The target was the methylated-DNA--protein-cysteine methyltransferase of Streblomastix strix.

Target sequence: MKKYAVFDTPIGKLTAEEDNGSITKLRCVDNSGIIESNTQLFDRLRVWLADYFAGKKSTDNIPVKPSGTEFQLEVWDQLQQIKYGETKTYGEIAKNIAKKRGIDKMSAQAVGQASNRNPIALLIPCHRMVGADGIGGYGHGNSGIESKRTLLKLEGHSNL

Starting nanobody, numbered sequentially along the chain: QVQLVESGGGLVQAGGSLRLSCAASGSSIRSKTMGWYRQAPGKQRELVAAILRDGTTLYADSVKGRFTLSRDNAKNTVYLQMNSLKPEDTAVYYCNVYERGVYWGQGTQVTVSS

This is the structural model for those sequences.
Amino acid sequence: MKKYAVFDTPIGKLTAEEDNGSITKLRCVDNSGIIESNTQLFDRLRVWLADYFAGKKSTDNIPVKPSGTEFQLEVWDQLQQIKYGETKTYGEIAKNIAKKRGIDKMSAQAVGQASNRNPIALLIPCHRMVGADGIGGYGHGNSGIESKRTLLKLEGHSNL
Amino acid sequence: QVQLVESGGGLVQAGGSLRLSCAASGSSIRSKTMGWYRQAPGKQRELVAAILRDGTTLYADSVKGRFTLSRDNAKNTVYLQMNSLKPEDTAVYYCNVYERGVYWGQGTQVTVSS
């Protein structure tokens, strides 16, 4: 049975979904009619979010289980490997996927589109994927690209 | 351990101004993420404004251009200057701080009459 909790954050109100002991969604969506649950996983997430917005790297490994196409899951797995305080370009992620698949080329645009469909903000750190010449897009928070800029600044990036 | 006390709320006519204060004790607010939130009767609490560790300020779309968040490290206080107030700004206003947890103040009532 899916369970829900709502979290106030500096980038907006995030609704979390838990299923079978994993976070399956964390996003800014309409939460009218949601009945919240208190779970140990949501308590861990609450601490994780507090540490993150305090400018600390949390050591807790919050389990995530996003749903998506095989390609989306591959992109989101690549995003999860980007460490706190680091970034990668769309092209770099595309190259990694091409290499892993044994093919010559992968579309950076397709990587970007898959990243914009990330259902689990922050825990799958799509904000850490940027363009070669700028910050790129973001599909989360109250003000999309401004939320991404905020998260990157929090992680120590002042030039994007 | 940090304690936050909001003040400066009250009754004001539409178009008026108020300045809210969030005084912190027990810990310095220097270089900490803090926010102002509000909750109107029967509504969910919503973000109004936030200030990040580097001083960057963020505002909800509904208050941009009317509200200004500032931080005075010497007084260990954040302020929310609210101008051009509207009846829909009526709410209890809360501040918070992110430290080793999330700490909230008790709230201060703002009522905007038409």
């Amino acid at each position: 049975m899916k369970k829900y909790a709502v979290f106030d954050t500096p980038i907006g109100k995030l609704t979390a979904e838990e299923d079978n002991g994993s976070i399956t969604k964390l996003r800014c969506v309409d939460n009218s009619g949601i009945i919240e649950s208190n779970t140990q996983l949501f308590d861990r997430l609450r601490v994780w979010l507090a540490d993150y917005f305090a400018g600390k790297k949390s050591t807790d490994n919050i389990p995530v289980k996003p749903s998506g196409t095989e390609f989306q899951l591959e992109v989101w797995d690549q995003l999860q490997q980007i460490k706190y305080g680091e970034t990668k370009t769309y092209g770099e992620i595309a190259k990694n996927i091409a290499k892993k698949r044994g093919i010559d080329k992968m579309s950076a645009q397709a990587v970007g589109q898959a990243s914009n469909r990330n259902p689990i903000a922050l825990l799958i750190p799509c904000h850490r994927m940027v363009g070669a010449d700028g910050i790129g897009g973001y599909g989360h928070g109250n003000s999309g690209i401004e939320s991404k800029r905020t998260l990157l600044k929090l992680e120590g990036h002042s030039n994007l | 351990q940090v304690q936050l006390v909001e003040s400066g709320g009250g009754l004001v006519q539409a178009g008026g101004s108020l300045r809210l204060s969030c005084a912190a004790s027990g810990s310095s607010i220097r270089s900490k993420t803090m926010g102002w939130y509000r909750q109107a009767p029967g509504k969910q609490r919503e973000l109004v404004a936030a200030i990040l560790r580097d001083g960057t300020t963020l505002y909800a779309d509904s208050v941009k251009g009317r509200f200004t968040l500032s931080r005075d490290n010497a007084k260990n206080t954040v302020y929310l200057q609210m101008n051009s107030l509207k009846p829909e700004d009526t709410a209890v206003y809360y501040c918070n701080v992110y430290e080793r947890g999330v700490y909230w103040g008790q709230g201060t009532q703002v009522t905007v009459s038409s």

All structures and changes in binding described here were predicted by computation, and none was checked by experiment.

## Mutant 1: A50W

A50W, in the binder's CDR2, was computed to be unfavorable. The original alanine rested against P10, in a loop of the target. With tryptophan there, the complex could not be modelled reliably, so the new contacts were unknown. A space suited to a methyl group may have had no room for an indole ring.

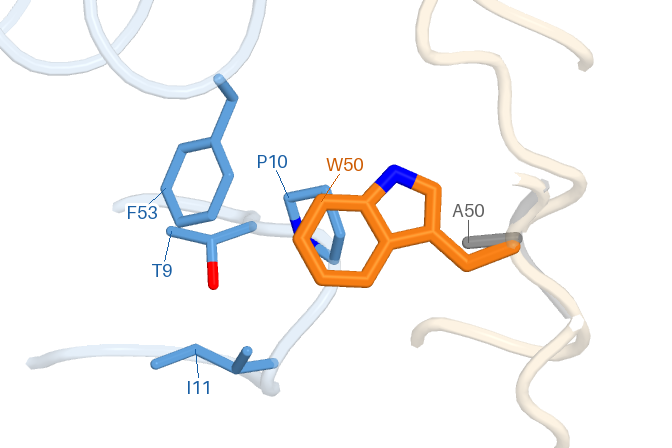
A50W overlaid on the earlier design's pose near target T9, P10, I11 and F53, with the old side chain in gray, the new one in orange and the target's residues in blue. The close-ups each come from a single predicted structure, whose polar contacts are dashed; some don't hold up in repeat predictions, and the text doesn't count them.

## Mutant 2: E99A

The CDR3 substitution E99A was predicted to be advantageous. The glutamate had only grazed target A50, A54 and K56, and the alanine still brushed the last two, so the contacts did not explain the gain. Perhaps it helped to remove a charge that sat near nonpolar surface without forming a steady salt bridge. This mutant became the working design.

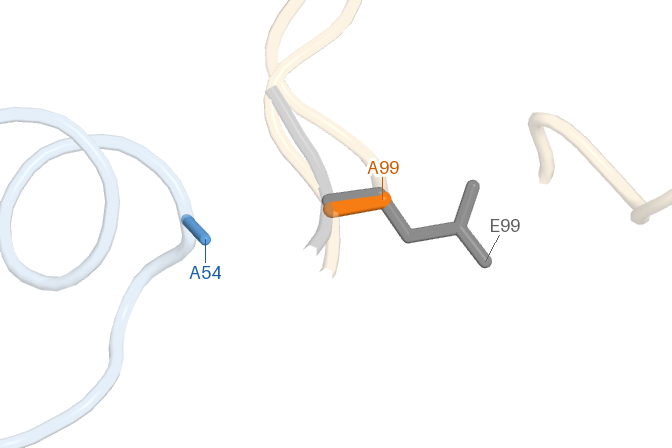
E99A beside target A54.

## Mutant 3: R53F

Replacing the CDR2 arginine, R53F, was computed to be favorable. In the working design, the arginine lay against target G55. The phenylalanine kept that contact and also reached target F53, A54 and L154. Next door, binder L52 traded target T150 for P10 and L154, while binder T33 lost touch with P10.

This patch was largely nonpolar, so the benefit could have come from the new ring, from removing a long charged side chain, or from both. R53F was carried forward alongside E99A.

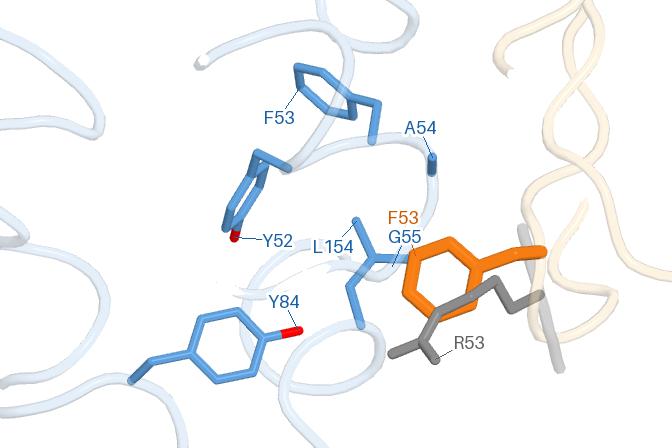
R53F among target Y52, F53, A54, G55, Y84 and L154.

## Mutant 4: Y98R

Y98R, in CDR3, was predicted to be severely damaging. The tyrosine had bridged two parts of the target, hydrogen bonding to the backbone of D8 and lying against P10 as well as the helix residues A50, F53 and A54. The arginine mutant gave no dependable model of the complex. A flexible, charged side chain was probably a poor replacement for a flat ring on so hydrophobic a surface.

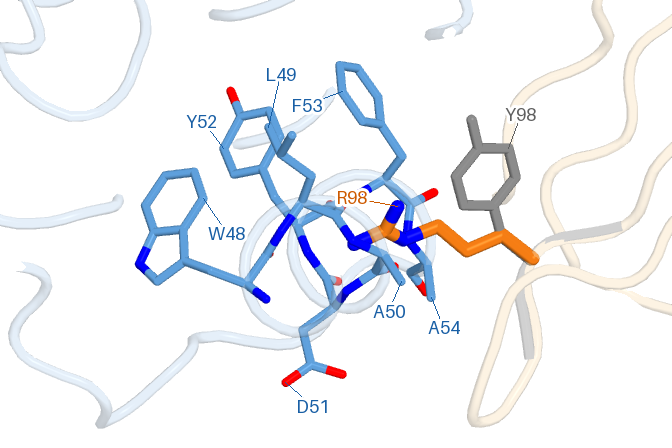
Y98R overlaid on the earlier design's pose, next to target residues W48 through A54.

## Mutant 5: S31N

In CDR1, S31N was predicted to be tolerated. Neither serine nor asparagine made a lasting contact with the target, which fitted a swap of small polar residues outside the interface. The working design kept its serine.

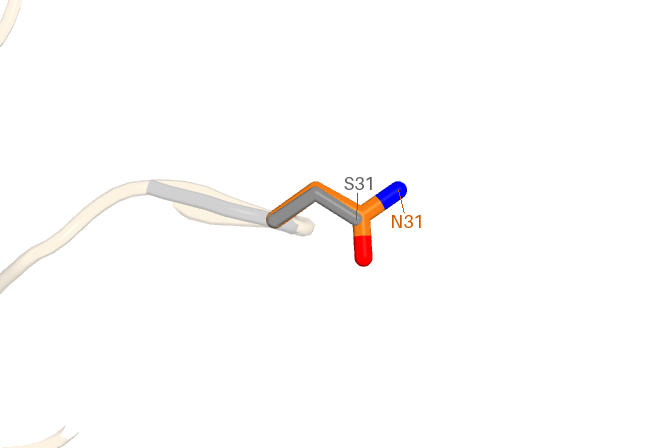
S31N, with no target residue close enough to be drawn.

## Mutant 6: A50T

A50T was computed to be neutral. Threonine sat against target P10 just as alanine had, although binder L52 came away from target P10 and L154, and binder F53 from target F53. The site apparently had room for a slightly larger residue but offered no reward for it, and alanine stayed.

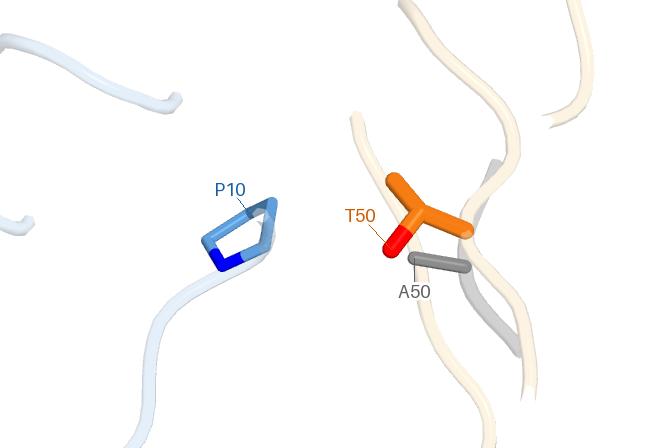
A50T against target P10.

## Mutant 7: F53G

Removing the binder's recently added ring with F53G was predicted to be tolerated. Glycine gave up the contacts with target F53, A54, G55 and L154. Elsewhere, binder L52 moved from target P10 to T150, and binder T56 met target K153.

Those new contacts may have made up for the loss. It was also possible that R53F had helped mainly by removing arginine. With no gain from glycine, the working design kept phenylalanine.

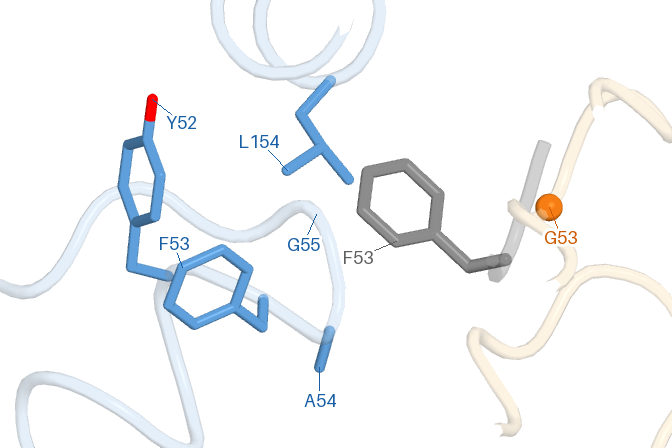
F53G near target Y52, F53, A54, G55 and L154.

## Mutant 8: Y98L

The prediction for Y98L was unfavorable. Leucine held on to target F53 but lost tyrosine's contacts with P10, A50 and A54, along with the hydrogen bond to D8. Binder V102 also parted from target A50. Hydrophobicity alone seemed insufficient here, since leucine lacked both the ring's breadth and its hydroxyl.

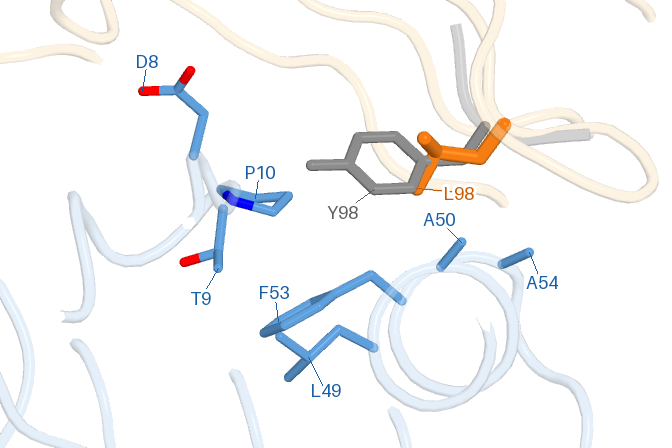
Y98L with target D8, T9, P10, L49, A50, F53 and A54.

## Mutant 9: D54N

D54N, in CDR2, was computed to make no real difference. The aspartate had only skimmed target K153 and L154, whereas asparagine hydrogen bonded to the backbone of K153 and settled against L154. A hydrogen bond at the edge of an interface competes with water, which may be why the closer fit brought no benefit. The substitution was not adopted.

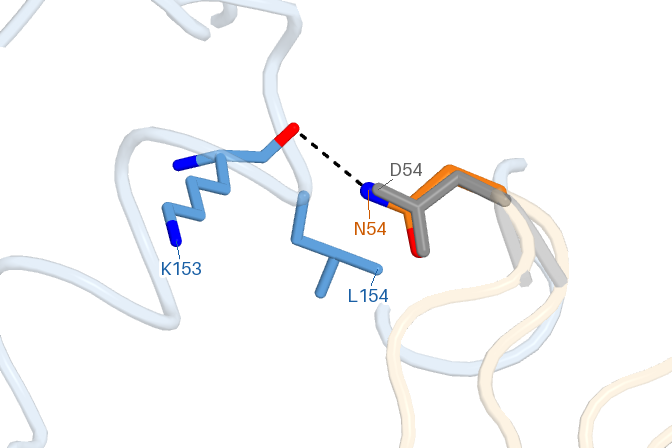
D54N beside target K153 and L154.

## Mutant 10: A50P

Proline at binder position 50, A50P, was predicted to be tolerated. It preserved the contact with target P10 while its neighbors rearranged. Binder L47 reached target I11, L58 reached E146, and L52 exchanged P10 and L154 for T150. Binder F53 lost its contact with target F53.

Like threonine, proline was apparently compact enough to fit, and the gains and losses seemed to cancel. Alanine remained in the working design.

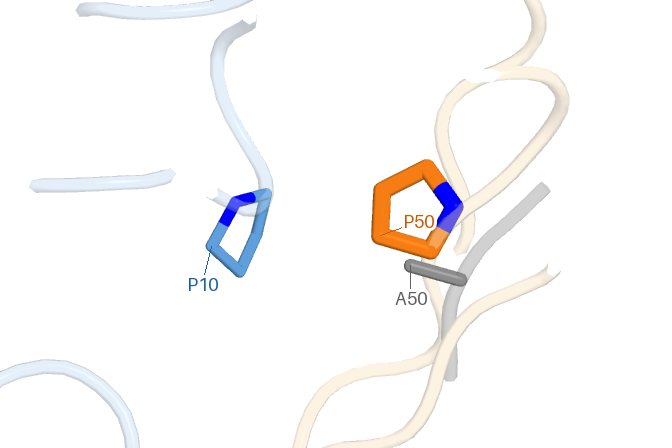
A50P against target P10.

## Mutant 11: Y98V

Y98V was computed to be unfavorable. Valine touched target A50 and A54 but no longer reached P10, F53 or the backbone of D8, and binder V102 again lost target A50. Valine and leucine each retained a different part of tyrosine's footprint, suggesting that neither could span the distance from the target's helix to its P10 loop.

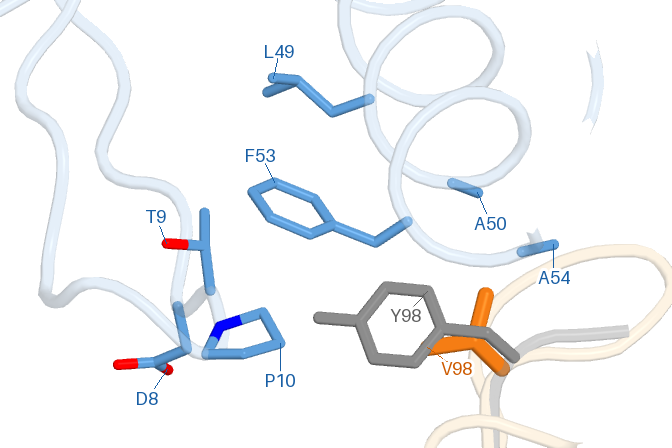
Y98V with target D8, T9, P10, L49, A50, F53 and A54.

## Mutant 12: Y98N

With Y98N, the predicted effect was highly damaging. No trustworthy binding arrangement emerged to replace tyrosine's hydrogen bond and broad nonpolar contact. Asparagine can form hydrogen bonds, but it is short and offers little greasy surface. The polar and charged replacements at this position both fared worse than the aliphatic ones, which pointed to nonpolar coverage as the main requirement.

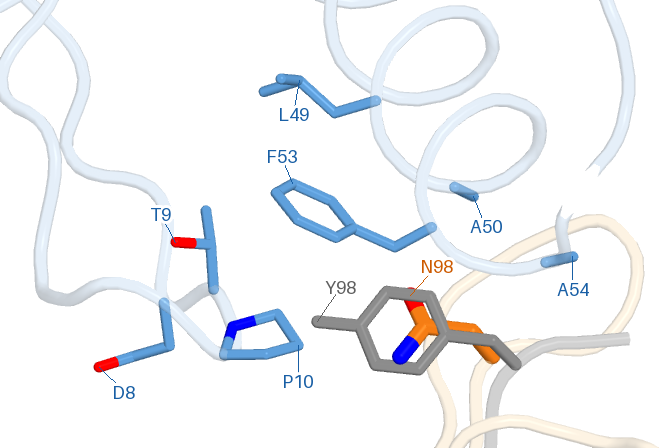
Y98N with target D8, T9, P10, L49, A50, F53 and A54.

## Mutant 13: D54Y

D54Y was predicted to be damaging. Where aspartate had made only glancing contact, tyrosine lay against target K153 and L154 and hydrogen bonded to the backbone of T150. However, binder L52 lost target L154, and binder F53 lost target F53.

The bulky ring may have gained its contacts at its neighbors' expense. That was at most a partial explanation, because the same losses had been tolerated with A50T and A50P.

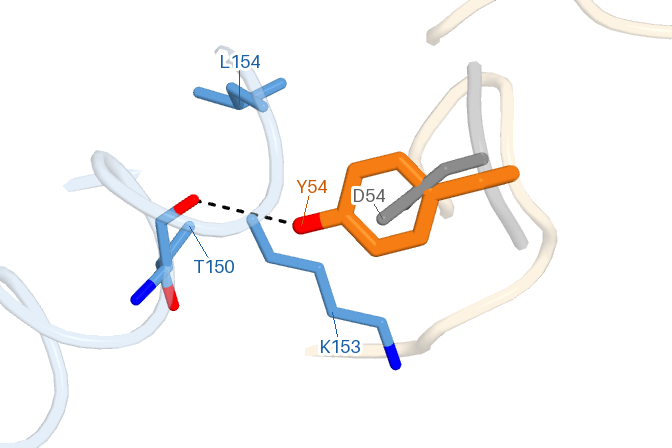
D54Y alongside target T150, K153 and L154.

## Mutant 14: L52Q

The CDR2 substitution L52Q was computed to be strongly unfavorable. Leucine had sat between target P10 and L154, and with glutamine the binder could no longer be placed on the target with any certainty. Burying an amide between nonpolar residues would strip away its water without supplying hydrogen-bond partners, a likely source of the penalty.

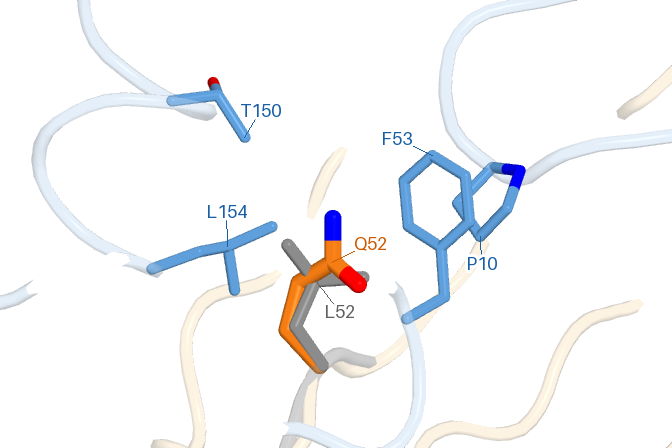
L52Q overlaid on the earlier design's pose, among target P10, F53, T150 and L154.

## Mutant 15: A50L

A50L was predicted to be very damaging. Leucine still touched target P10, and binder T33 gained a contact with target F53. But binder L52 lost P10, and the disruption spread to the framework: Y37 came off target D8, and R45 lost its backbone hydrogen bond to target K13.

The longer side chain may have propped the surfaces apart. Together with the results for tryptophan, threonine and proline, this suggested a size limit at binder position 50.

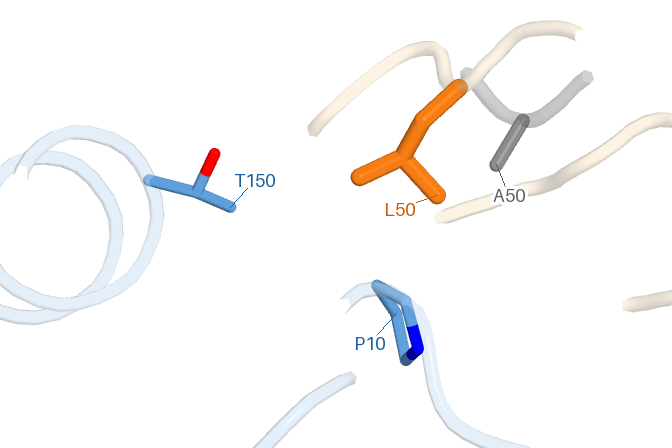
A50L near target P10 and T150.

## Mutant 16: L52F

For L52F, the computed outcome was favorable. Phenylalanine kept leucine's contacts with target P10 and L154 and added I11, F53 and T150. The surrounding fit also tightened, with binder T33 meeting target P10, Y37 meeting T9, and L47 meeting I11.

The ring appeared to fill a hydrophobic hollow between the target's loop and helices that leucine had only partly occupied, a reading consistent with the poor result for glutamine. L52F joined the working design.

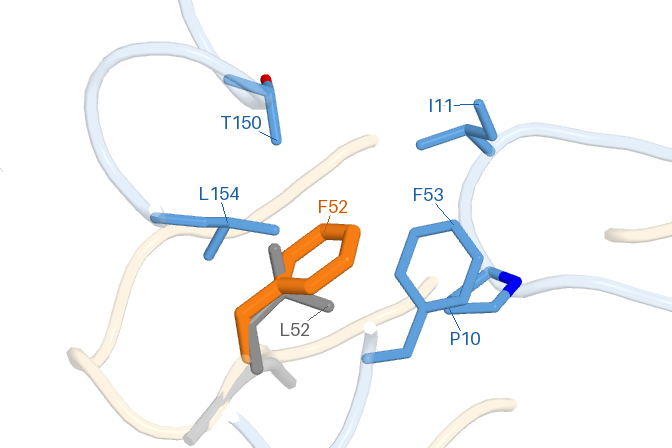
L52F among target P10, I11, F53, T150 and L154.

## Mutant 17: S28T

S28T, in CDR1, was predicted to be tolerated. Neither residue engaged the target in a sustained way, so the extra methyl group presumably had nothing to rest against. Serine was retained.

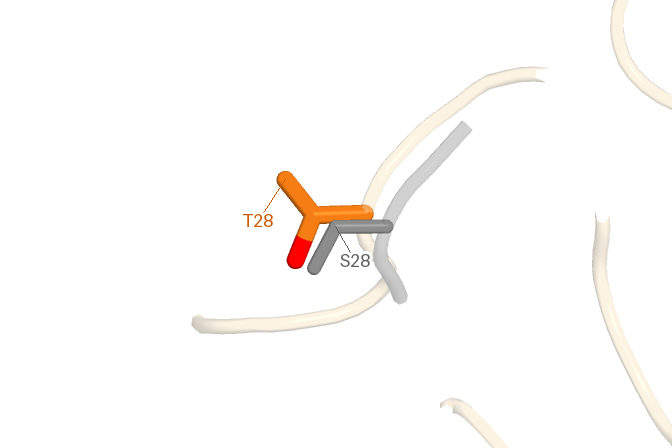
S28T, with no target residue near enough to be shown.

## Mutant 18: D54G

D54G was computed to be unfavorable. Glycine lost aspartate's faint contact with target K153 and L154, and binder F53 separated from target F53. Such small changes did not clearly account for the result. Since asparagine was tolerated and tyrosine was not, a modestly sized polar side chain may have helped CDR2 keep its shape. The working design kept aspartate.

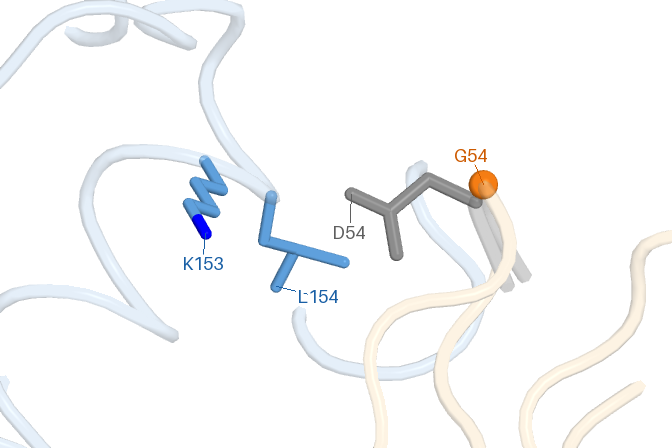
D54G near target K153 and L154.

## The final design

The best design carried L52F + R53F + E99A. It was predicted to bind far better than the starting nanobody, and its interface was modelled with confidence.

Final sequence: QVQLVESGGGLVQAGGSLRLSCAASGSSIRSKTMGWYRQAPGKQRELVAAIFFDGTTLYADSVKGRFTLSRDNAKNTVYLQMNSLKPEDTAVYYCNVYARGVYWGQGTQVTVSS

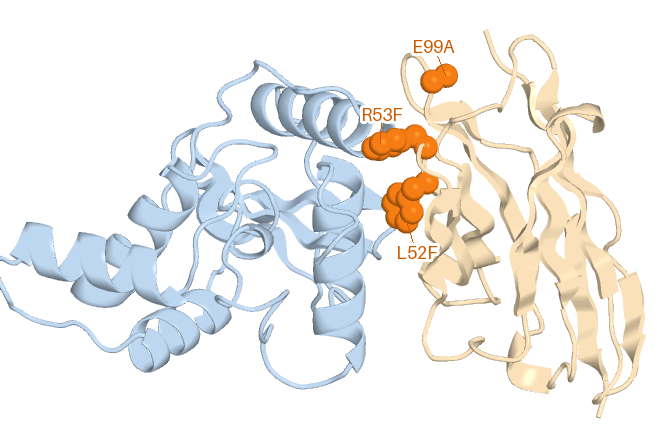
The whole final complex, with the target in pale blue, the binder in pale orange and the side chains that differ from the start as orange spheres.

## What this target wants from a binder

The predictions favored aromatic coverage of the nonpolar surface around target P10 and F53. Binder F52 extended from there to I11, T150 and L154, while Y98 extended to target A50 and A54. Phenylalanine was the best residue tried at binder position 52, and every replacement for Y98 was unfavorable. Tyrosine's hydrogen bond to D8 was absent from the final model, hinting that its ring mattered most. Polar substitutions at either position were among the most damaging.

Around these anchors, the predictions favored a compact residue at binder position 50: alanine, threonine or proline, but not leucine or tryptophan. Position 53 did better with phenylalanine than arginine, although glycine served about as well as the ring, and position 99 preferred alanine to glutamate. Position 54 suited aspartate or asparagine over tyrosine or glycine. Conservative changes at positions 28 and 31 had little effect.

The final model also included contacts whose importance was never tested directly. Binder R45 and K64 formed salt bridges with target D8 and E146, binder T33, Y37 and Q44 made hydrogen bonds, and binder L47 covered target P10 through G12. Overall, the predictions favored keeping this supporting surface and filling the hydrophobic center, while avoiding polar groups at the anchors, charge at positions 53 and 99, and bulk at positions 50 and 54.